Target, a DUF433 domain-containing protein from a Verrucomicrobiota bacterium: MQVVEPITHIRRDERGVAWIDDSNTKVIEVAMDHVAYGWNAQEIHAAHPHLSLGAIHAALSYYHDHKVQLDEQMERQLENYRKLRAEAPGQLKRESLEKRLGAK

Starting antibody Fv, heavy (HC) and light (LC) variable domains: VH: QVQLVQSGAEMKKPGSSVKVSCKASGGSFDKSIIDWVRQAPGQGLEWMGGIAVRYGIAKYAEKFQGRLTITADRATNTAYMELSSLRFEDTAIYYCARNNPDFPLIPLMEYWGQGTLVTVSS VL: DIVMTQSPLSLPVTPGEPASISCRSNQSVVLSIGLSRLNWYLQRPGQSPQVLIYFASERQPGVPDRFSGSGSGTDFTLKISRVEAEDVGVYYCMQSGEYPYTFGPGTKVDIK

Co-folded model of the target and the binder:
Amino acid sequence: MQVVEPITHIRRDERGVAWIDDSNTKVIEVAMDHVAYGWNAQEIHAAHPHLSLGAIHAALSYYHDHKVQLDEQMERQLENYRKLRAEAPGQLKRESLEKRLGAK
Amino acid sequence: QVQLVQSGAEMKKPGSSVKVSCKASGGSFDKSIIDWVRQAPGQGLEWMGGIAVRYGIAKYAEKFQGRLTITADRATNTAYMELSSLRFEDTAIYYCARNNPDFPLIPLMEYWGQGTLVTVSS
Amino acid sequence: DIVMTQSPLSLPVTPGEPASISCRSNQSVVLSIGLSRLNWYLQRPGQSPQVLIYFASERQPGVPDRFSGSGSGTDFTLKISRVEAEDVGVYYCMQSGEYPYTFGPGTKVDIK
């Protein structure tokens, strides 16, 4: 008889959002560091010293097990990021941006 | 306004070292990734490495491992590259480049310094 | 290392006409979330490079809409719908999906 050991460090709230321990850090935040910067667990740990290395590995494991859902969430967040970037303060000064690009 | 200003041109002999500075202004330096890219005369662009400033995490292209050191001084908002054991083929313009610190999830070489010519000759 | 190639390496153009530049990688540059970490840069004569396109198809803010990028995986294209005199320079594709980041050899766009 085998006993399935539960995944530690990861908890889900009532909305289904995955969190790491009591850290106020979501799994998707760790996943985004991995995806956006290509960081491994050690590098993520250097950036988030309040998270244990075990917690970071658990978050990455959770990400890969729920990859389709979390990838869709990250893609939506990145799309919103791109939209905010296009609408950043100074959008009314498009002429200034064109000068930076050498358009005039 | 984000701006990168690099140190001036250098004349170096083979076997010596060069240290190039890249002073950033505008936006949070701590949220920056600073990349170094070189361009030999008449050649294309070559990524050398980069540093995530806040955490001191540096990445290097394998061909420069052991000769290149990238650092950042948060007190002066300045990144540095130091290339040792210089060879004739290290003659190039060296650029620093920076992401937009307001959008750190898009790690893009968005702002570029003016370039620093390093000439290696005997 | 991911090897990036570009075609053509030299592209003489007539102002007002379209131009197209191909970029190919020897490995996929698609990240885990389905986005291609493929960027396009322009280096005008005597200037530092400037970014035109990121994520294969997203124009950098302020870049004219005559520039467009497309493709995914290993095959990418930059198009200029109507070339202007200011578009002269060397165009580089670059992948940032895997260290070390690598550039293509460049495509020199020049007036005929």

The site was mostly helical. One part, around target Val35, Tyr37, Trp39 and Glu43, met CDR loops from both chains. The other, from Asp71 to Arg85, met CDR-L1, the CDR-L2 region and CDR-H3. Antibody residues below carry HC or LC and are numbered sequentially along each chain; unprefixed residues are the target's. All structures and binding changes were computed, not measured in the lab.

## Variant 1

For binding the target, glutamine in place of LC Arg37 with leucine in place of LC Gln60 was predicted to be detrimental. The CDR-L1 arginine had hydrogen-bonded to the Ala36 backbone, and the CDR-L2 glutamine to Arg85. Glutamine has less reach than arginine and leucine's side chain cannot hydrogen-bond, but the pose was too uncertain to confirm either loss.

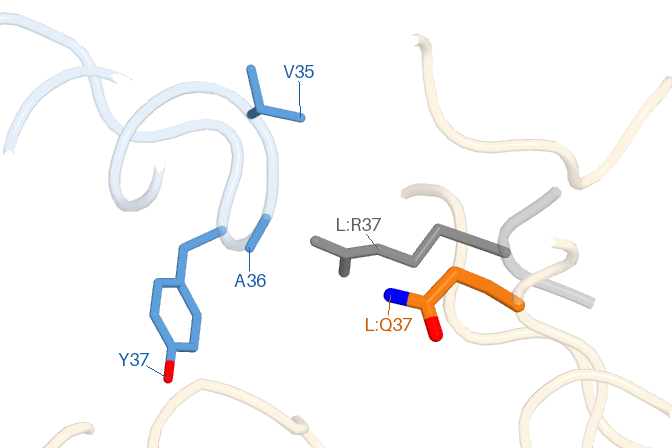
Glutamine (orange) in place of LC Arg37 (gray), with target Val35, Ala36 and Tyr37 (blue). Only one of the repeated predictions is pictured each time, with dashes for its possible hydrogen bonds; the text counts only contacts that most of the models share.

## Variant 2

Aspartate in place of HC Phe103 and phenylalanine in place of LC Tyr99 made predicted binding worse than the starting design's. In CDR-H3, HC Phe103 had rested against Tyr81, Leu84 and Arg85, a surface probably ill suited to a small, charged side chain. LC Tyr99, in CDR-L3, had hydrogen-bonded to the Tyr37 backbone, and phenylalanine lacks its hydroxyl. No reliable pose emerged.

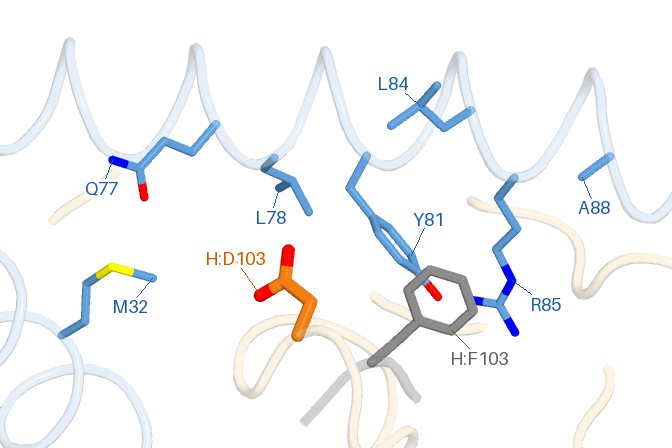
Aspartate in place of HC Phe103, with target residues including Tyr81, Leu84 and Arg85.

## Variant 3

Once proline stood in place of HC Phe103 and aspartate in place of HC Leu108, the antibody was expected to grip more loosely than the starting design. CDR-H3 lost its aromatic ring and gained a charge where leucine had grazed Arg85. Either could have hurt, and the complex could not be modelled with confidence.

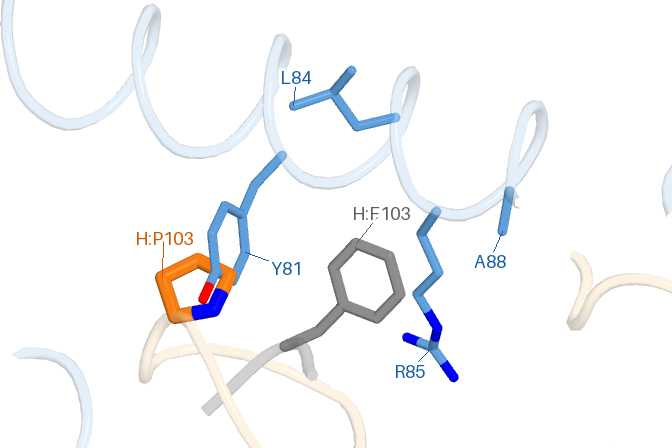
Proline in place of HC Phe103, laid onto the earlier pose beside Tyr81, Leu84, Arg85 and Ala88.

## Variant 4

Modelling glutamate in place of HC Asp102 and methionine in place of LC Gly34 gave improved binding, and both were carried forward. The CDR-H3 aspartate had brushed Tyr81, whereas glutamate found no steady partner. Methionine gave CDR-L1 a faint new contact with Glu75, and LC Pro61 left Arg85. These small changes did not explain the gain.

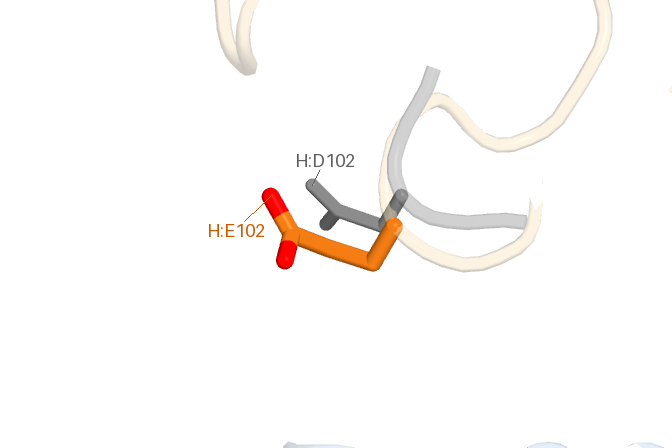
Glutamate in place of HC Asp102, with no target residue near enough to draw.

## Variant 5

With leucine in place of LC Ser32 and glutamate in place of LC Gln60, predicted binding ranked far above the best design so far, and both were kept. The serine had by then packed only against Val35; leucine also reached Asp71, Met74 and Glu75. Glutamate turned a hydrogen bond with Arg85 into a salt bridge. LC Ile33 gained Glu72, and LC Met34 and LC Leu35 formed backbone hydrogen bonds with Glu75. Broader packing and charge pairing may both have helped.

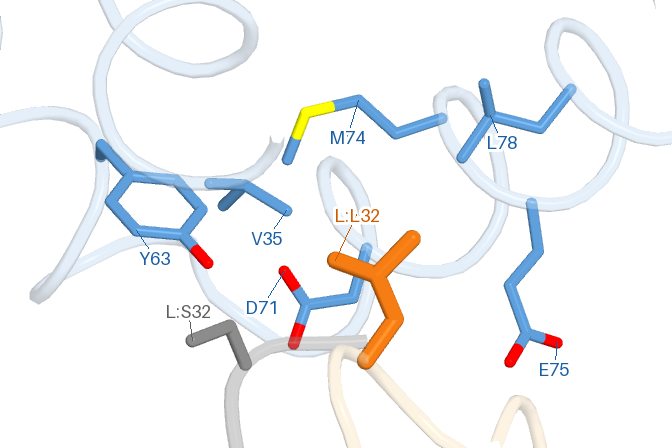
Leucine in place of LC Ser32, with target residues including Val35, Asp71, Met74 and Glu75.

## Variant 6

As far as binding went, serine in place of HC Pro104 with isoleucine in place of HC Leu105 was predicted to be highly detrimental. Serine kept the backbone hydrogen bond to Tyr37. Isoleucine still lay against Met32 and Tyr81, but lost leucine's packing with Tyr37 and backbone bond to Tyr81. The pose shifted, perhaps because removing a rigid proline and adding a beta-branched residue reshaped CDR-H3.

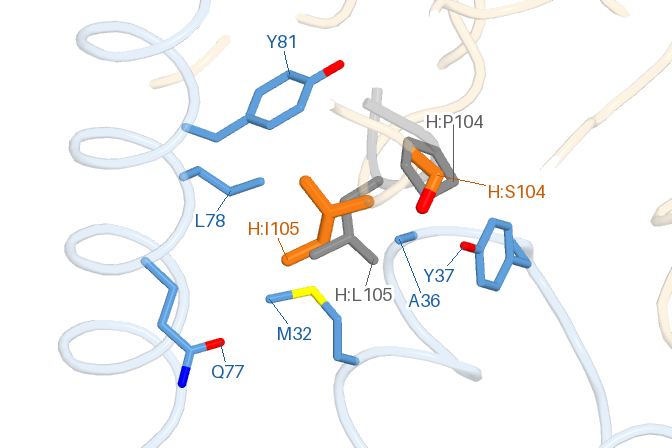
Serine and isoleucine in place of HC Pro104 and HC Leu105, with target residues including Met32, Tyr37 and Tyr81.

## Variant 7

Threonine in place of HC Ile33 and phenylalanine in place of LC Tyr54 made the antibody a poorer predicted binder. The smaller, more polar threonine only skimmed Tyr37, where the CDR-H1 isoleucine had packed. At the framework position, phenylalanine lacked the hydroxyl to bond with Arg85 and scarcely reached it or Arg82. The antibody also shifted, taking HC Phe103 off Leu84 and Ala88.

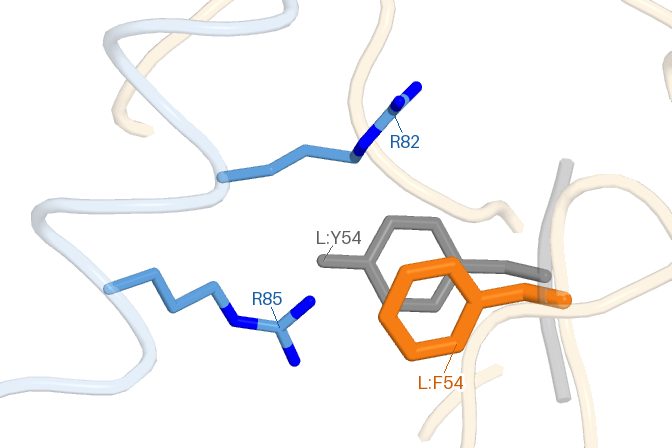
Phenylalanine in place of LC Tyr54, with Arg82 and Arg85.

## Variant 8

Once it had threonine in place of HC Ala58 and lysine in place of LC Arg37, the antibody was expected to grip more tightly, and it became the best design so far. Threonine gave CDR-H2 a marginal new contact with Glu43. Lysine gave up packing against Ala36 but hydrogen-bonded to the backbone of Val35 as well as Ala36; exposed carbonyls suit such a donor. HC Lys59 lost its bond to Gly38, leaving the source of the gain unclear.

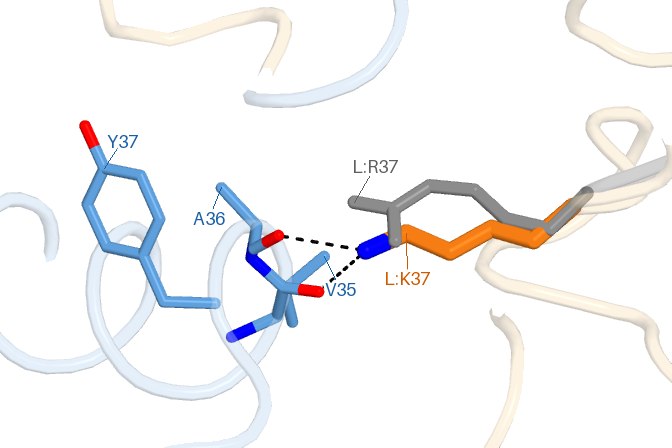
Lysine in place of LC Arg37, with Val35, Ala36 and Tyr37.

## Variant 9

For leucine in place of LC Val29 and asparagine in place of LC Ser36, the model returned essentially unaltered binding. Neither CDR-L1 position held a steady target contact before or after, and neither mutation was kept.

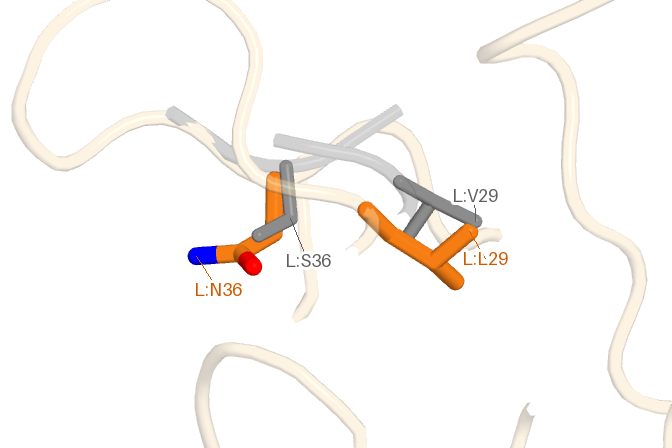
Leucine and asparagine in place of LC Val29 and LC Ser36, with no target residue within drawing range.

## Variant 10

With aspartate in place of HC Leu108 and arginine in place of LC Leu31, predicted binding fell far below the best design so far. Aspartate lost leucine's slight touch on Arg85, and arginine hardly met Val35, a nonpolar partner probably better matched by leucine. In the altered pose, HC Pro107 left Tyr37 and HC Leu105 lost its backbone bond to Tyr81.

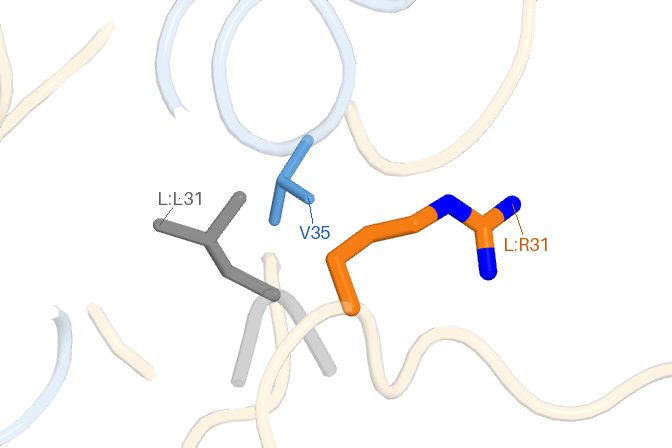
Arginine in place of LC Leu31, with Val35.

## Variant 11

In binding terms, asparagine in place of HC Ser28 with arginine in place of LC Lys37 was predicted to be neutral, and was not adopted. The CDR-H1 position stayed off the target, while arginine resumed its earlier contacts with Ala36 and HC Lys59 regained Gly38. Either basic residue therefore seemed adequate, a caution against crediting lysine alone for variant 8.

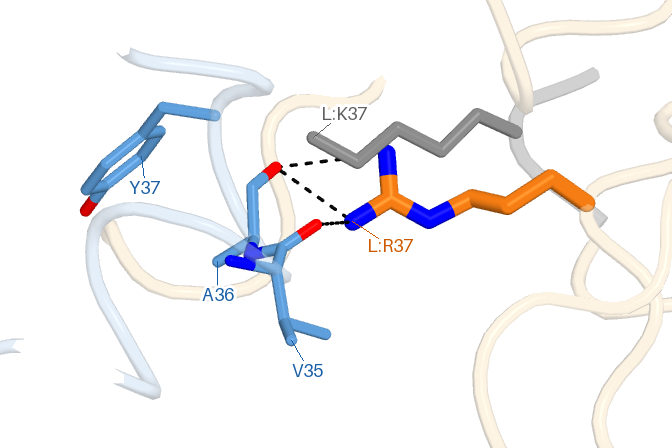
Arginine in place of LC Lys37, with Val35, Ala36 and Tyr37.

## Variant 12

Asparagine in place of HC Ser28 and glycine in place of LC Ser96 left predicted binding about the same. Neither the CDR-H1 nor the CDR-L3 position engaged the target steadily in either form, and the best design so far stood.

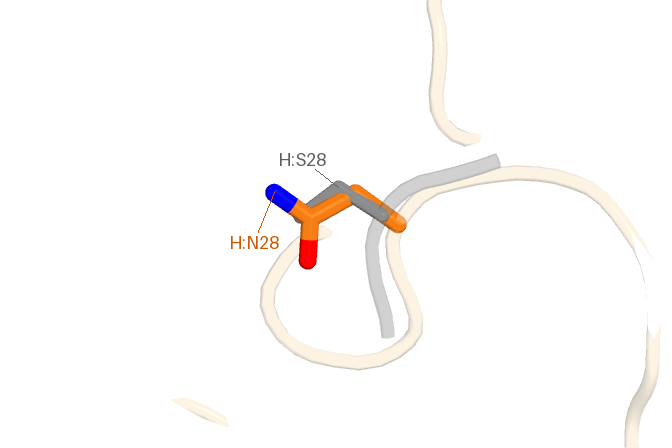
Asparagine in place of HC Ser28, with no target residue close enough to show.

## Variant 13

Once glycine stood in place of LC Met34 and proline in place of LC Phe55, the expected grip was much looser than that of the best design so far. Glycine lost methionine's packing and backbone bond with Glu75, and proline only grazed Arg82, where the CDR-L2 ring had lain. Both residues can also change a loop's shape, which may explain why the pose moved and HC Phe103 left Leu84 and Ala88.

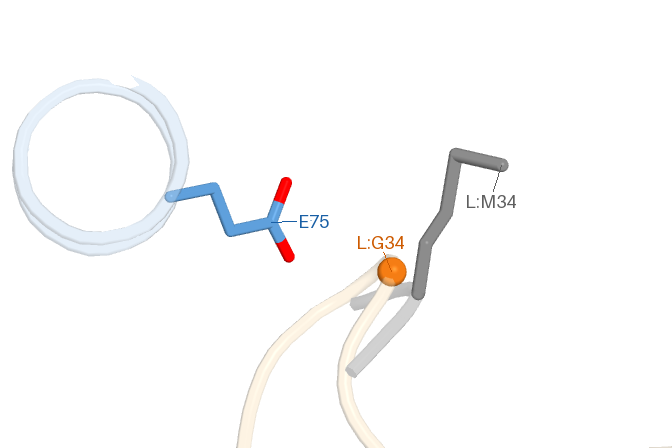
Glycine in place of LC Met34, with Glu75.

## Variant 14

Modelling glutamate in place of HC Leu108 and asparagine in place of LC Met34 indicated impaired binding. Asparagine kept the backbone bond to Glu75 but not methionine's packing. Glutamate found no steady partner despite nearby Arg85, and HC Pro104 and HC Pro107 lost their Tyr37 contacts. An acid at HC 108 may unsettle CDR-H3, although none was tested alone.

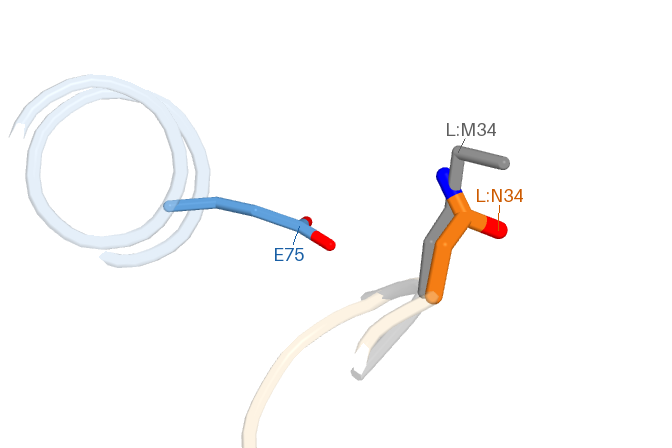
Asparagine in place of LC Met34, with Glu75.

## Variant 15

With leucine in place of HC Phe103 and lysine in place of LC Leu32, the antibody ranked far below the best design so far in predicted binding. The new leucine kept most of the ring's partners and added a backbone bond to Tyr81, but missed Ala88. Lysine retained Val35 and made a backbone bond to Lys67, while losing Asp71, Met74 and Glu75. Lost packing apparently outweighed the new bonds.

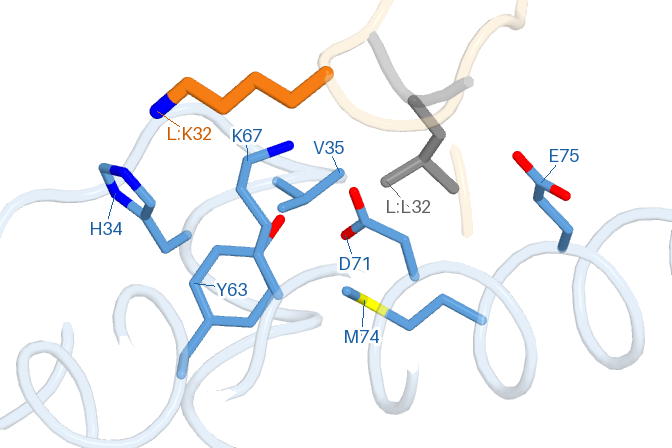
Lysine in place of LC Leu32, with target residues including Val35, Lys67, Asp71, Met74 and Glu75.

## Variant 16

As for binding the target, glutamate in place of HC Tyr111 with glutamine in place of LC Tyr99 was computed to be detrimental. The CDR-H3 position went from no steady contact to brushing Lys93. Glutamine reproduced neither tyrosine's bond to the Tyr37 backbone nor its packing against Gly38, plausibly for lack of reach, and the pose shifted.

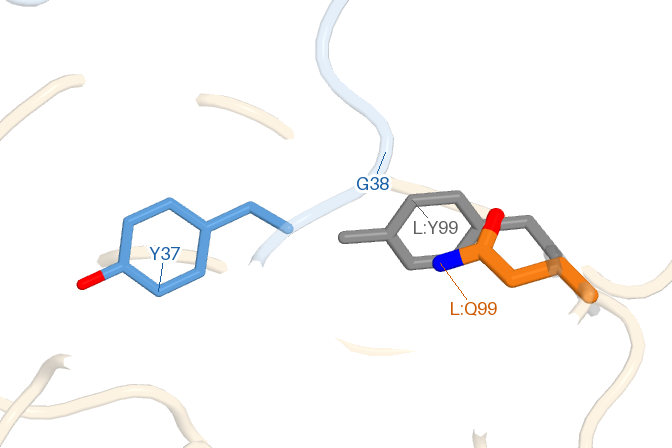
Glutamine in place of LC Tyr99, with Tyr37 and Gly38.

## Variant 17

Glutamate in place of LC Leu32 and isoleucine in place of LC Glu60 made predicted binding far worse. The new glutamate lay against His34 and Val35 and formed a salt bridge with Lys67, but gave up Asp71, Met74 and Glu75. Uncharged isoleucine could not keep the salt bridge to Arg85. The antibody shifted, and LC Leu31, LC Ile33 and LC Leu35 all lost packing.

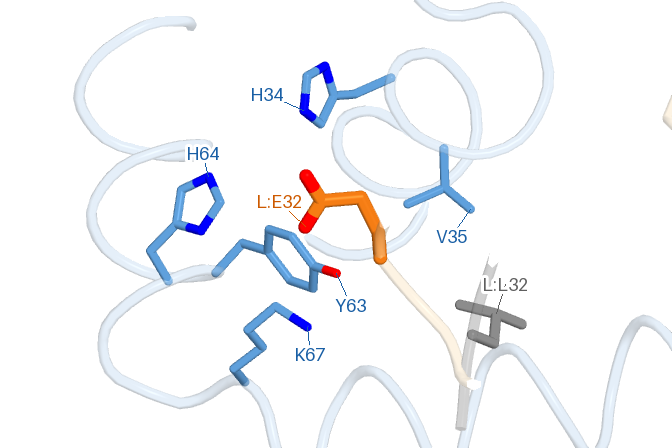
Glutamate in place of LC Leu32, with the old binder laid onto the new pose near His34, Val35 and Lys67.

## The resulting design

Variant 8 was the best overall, with a confidently modelled interface and far better predicted binding than the start. It carried HC Thr58, HC Glu102, LC Leu32, LC Met34, LC Lys37 and LC Glu60.

Final sequence: VH: QVQLVQSGAEMKKPGSSVKVSCKASGGSFDKSIIDWVRQAPGQGLEWMGGIAVRYGITKYAEKFQGRLTITADRATNTAYMELSSLRFEDTAIYYCARNNPEFPLIPLMEYWGQGTLVTVSS VL: DIVMTQSPLSLPVTPGEPASISCRSNQSVVLLIMLSKLNWYLQRPGQSPQVLIYFASEREPGVPDRFSGSGSGTDFTLKISRVEAEDVGVYYCMQSGEYPYTFGPGTKVDIK

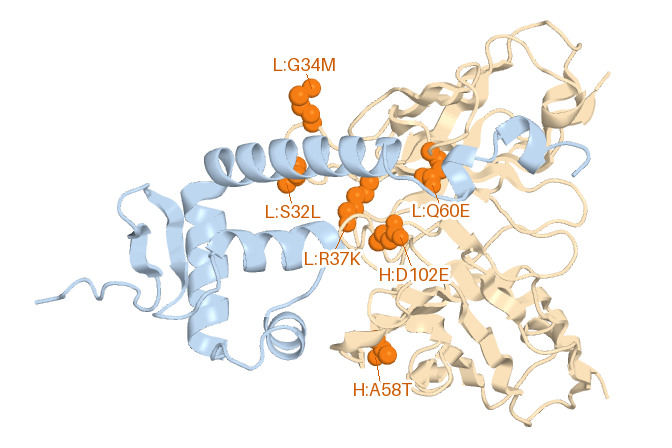
The final complex, with the target pale blue, the antibody pale orange and side chains that differ from the start as orange spheres.

Because mutations came in pairs, preferences at single positions remained inferences. The predictions favored nonpolar side chains in CDR-L1: leucine at LC 31 and LC 32 against Val35, the latter also reaching Met74, and methionine at LC 34 against Glu75. In CDR-H3 they favored aromatic HC Phe103, rigid HC Pro104 and aliphatic HC Leu105, together spanning Tyr37 and Tyr81, with HC Ile33 also covering Tyr37.

Among polar contacts, they favored lysine or arginine at LC 37 and tyrosine at LC 99 as donors to the target backbone. Around Arg82 and Arg85 they favored an acid at LC 60 and the rings of LC Tyr54 and LC Phe55. The packing of HC Tyr55 and HC Ile57 against Trp39 persisted untested, as did the salt bridges from HC Lys59, HC Glu110 and LC Glu58.

The predictions disfavored variants that put charge at LC 31 or LC 32, placed an acid at HC 108, replaced contacting aromatic rings or removed hydrogen-bonding tyrosine hydroxyls.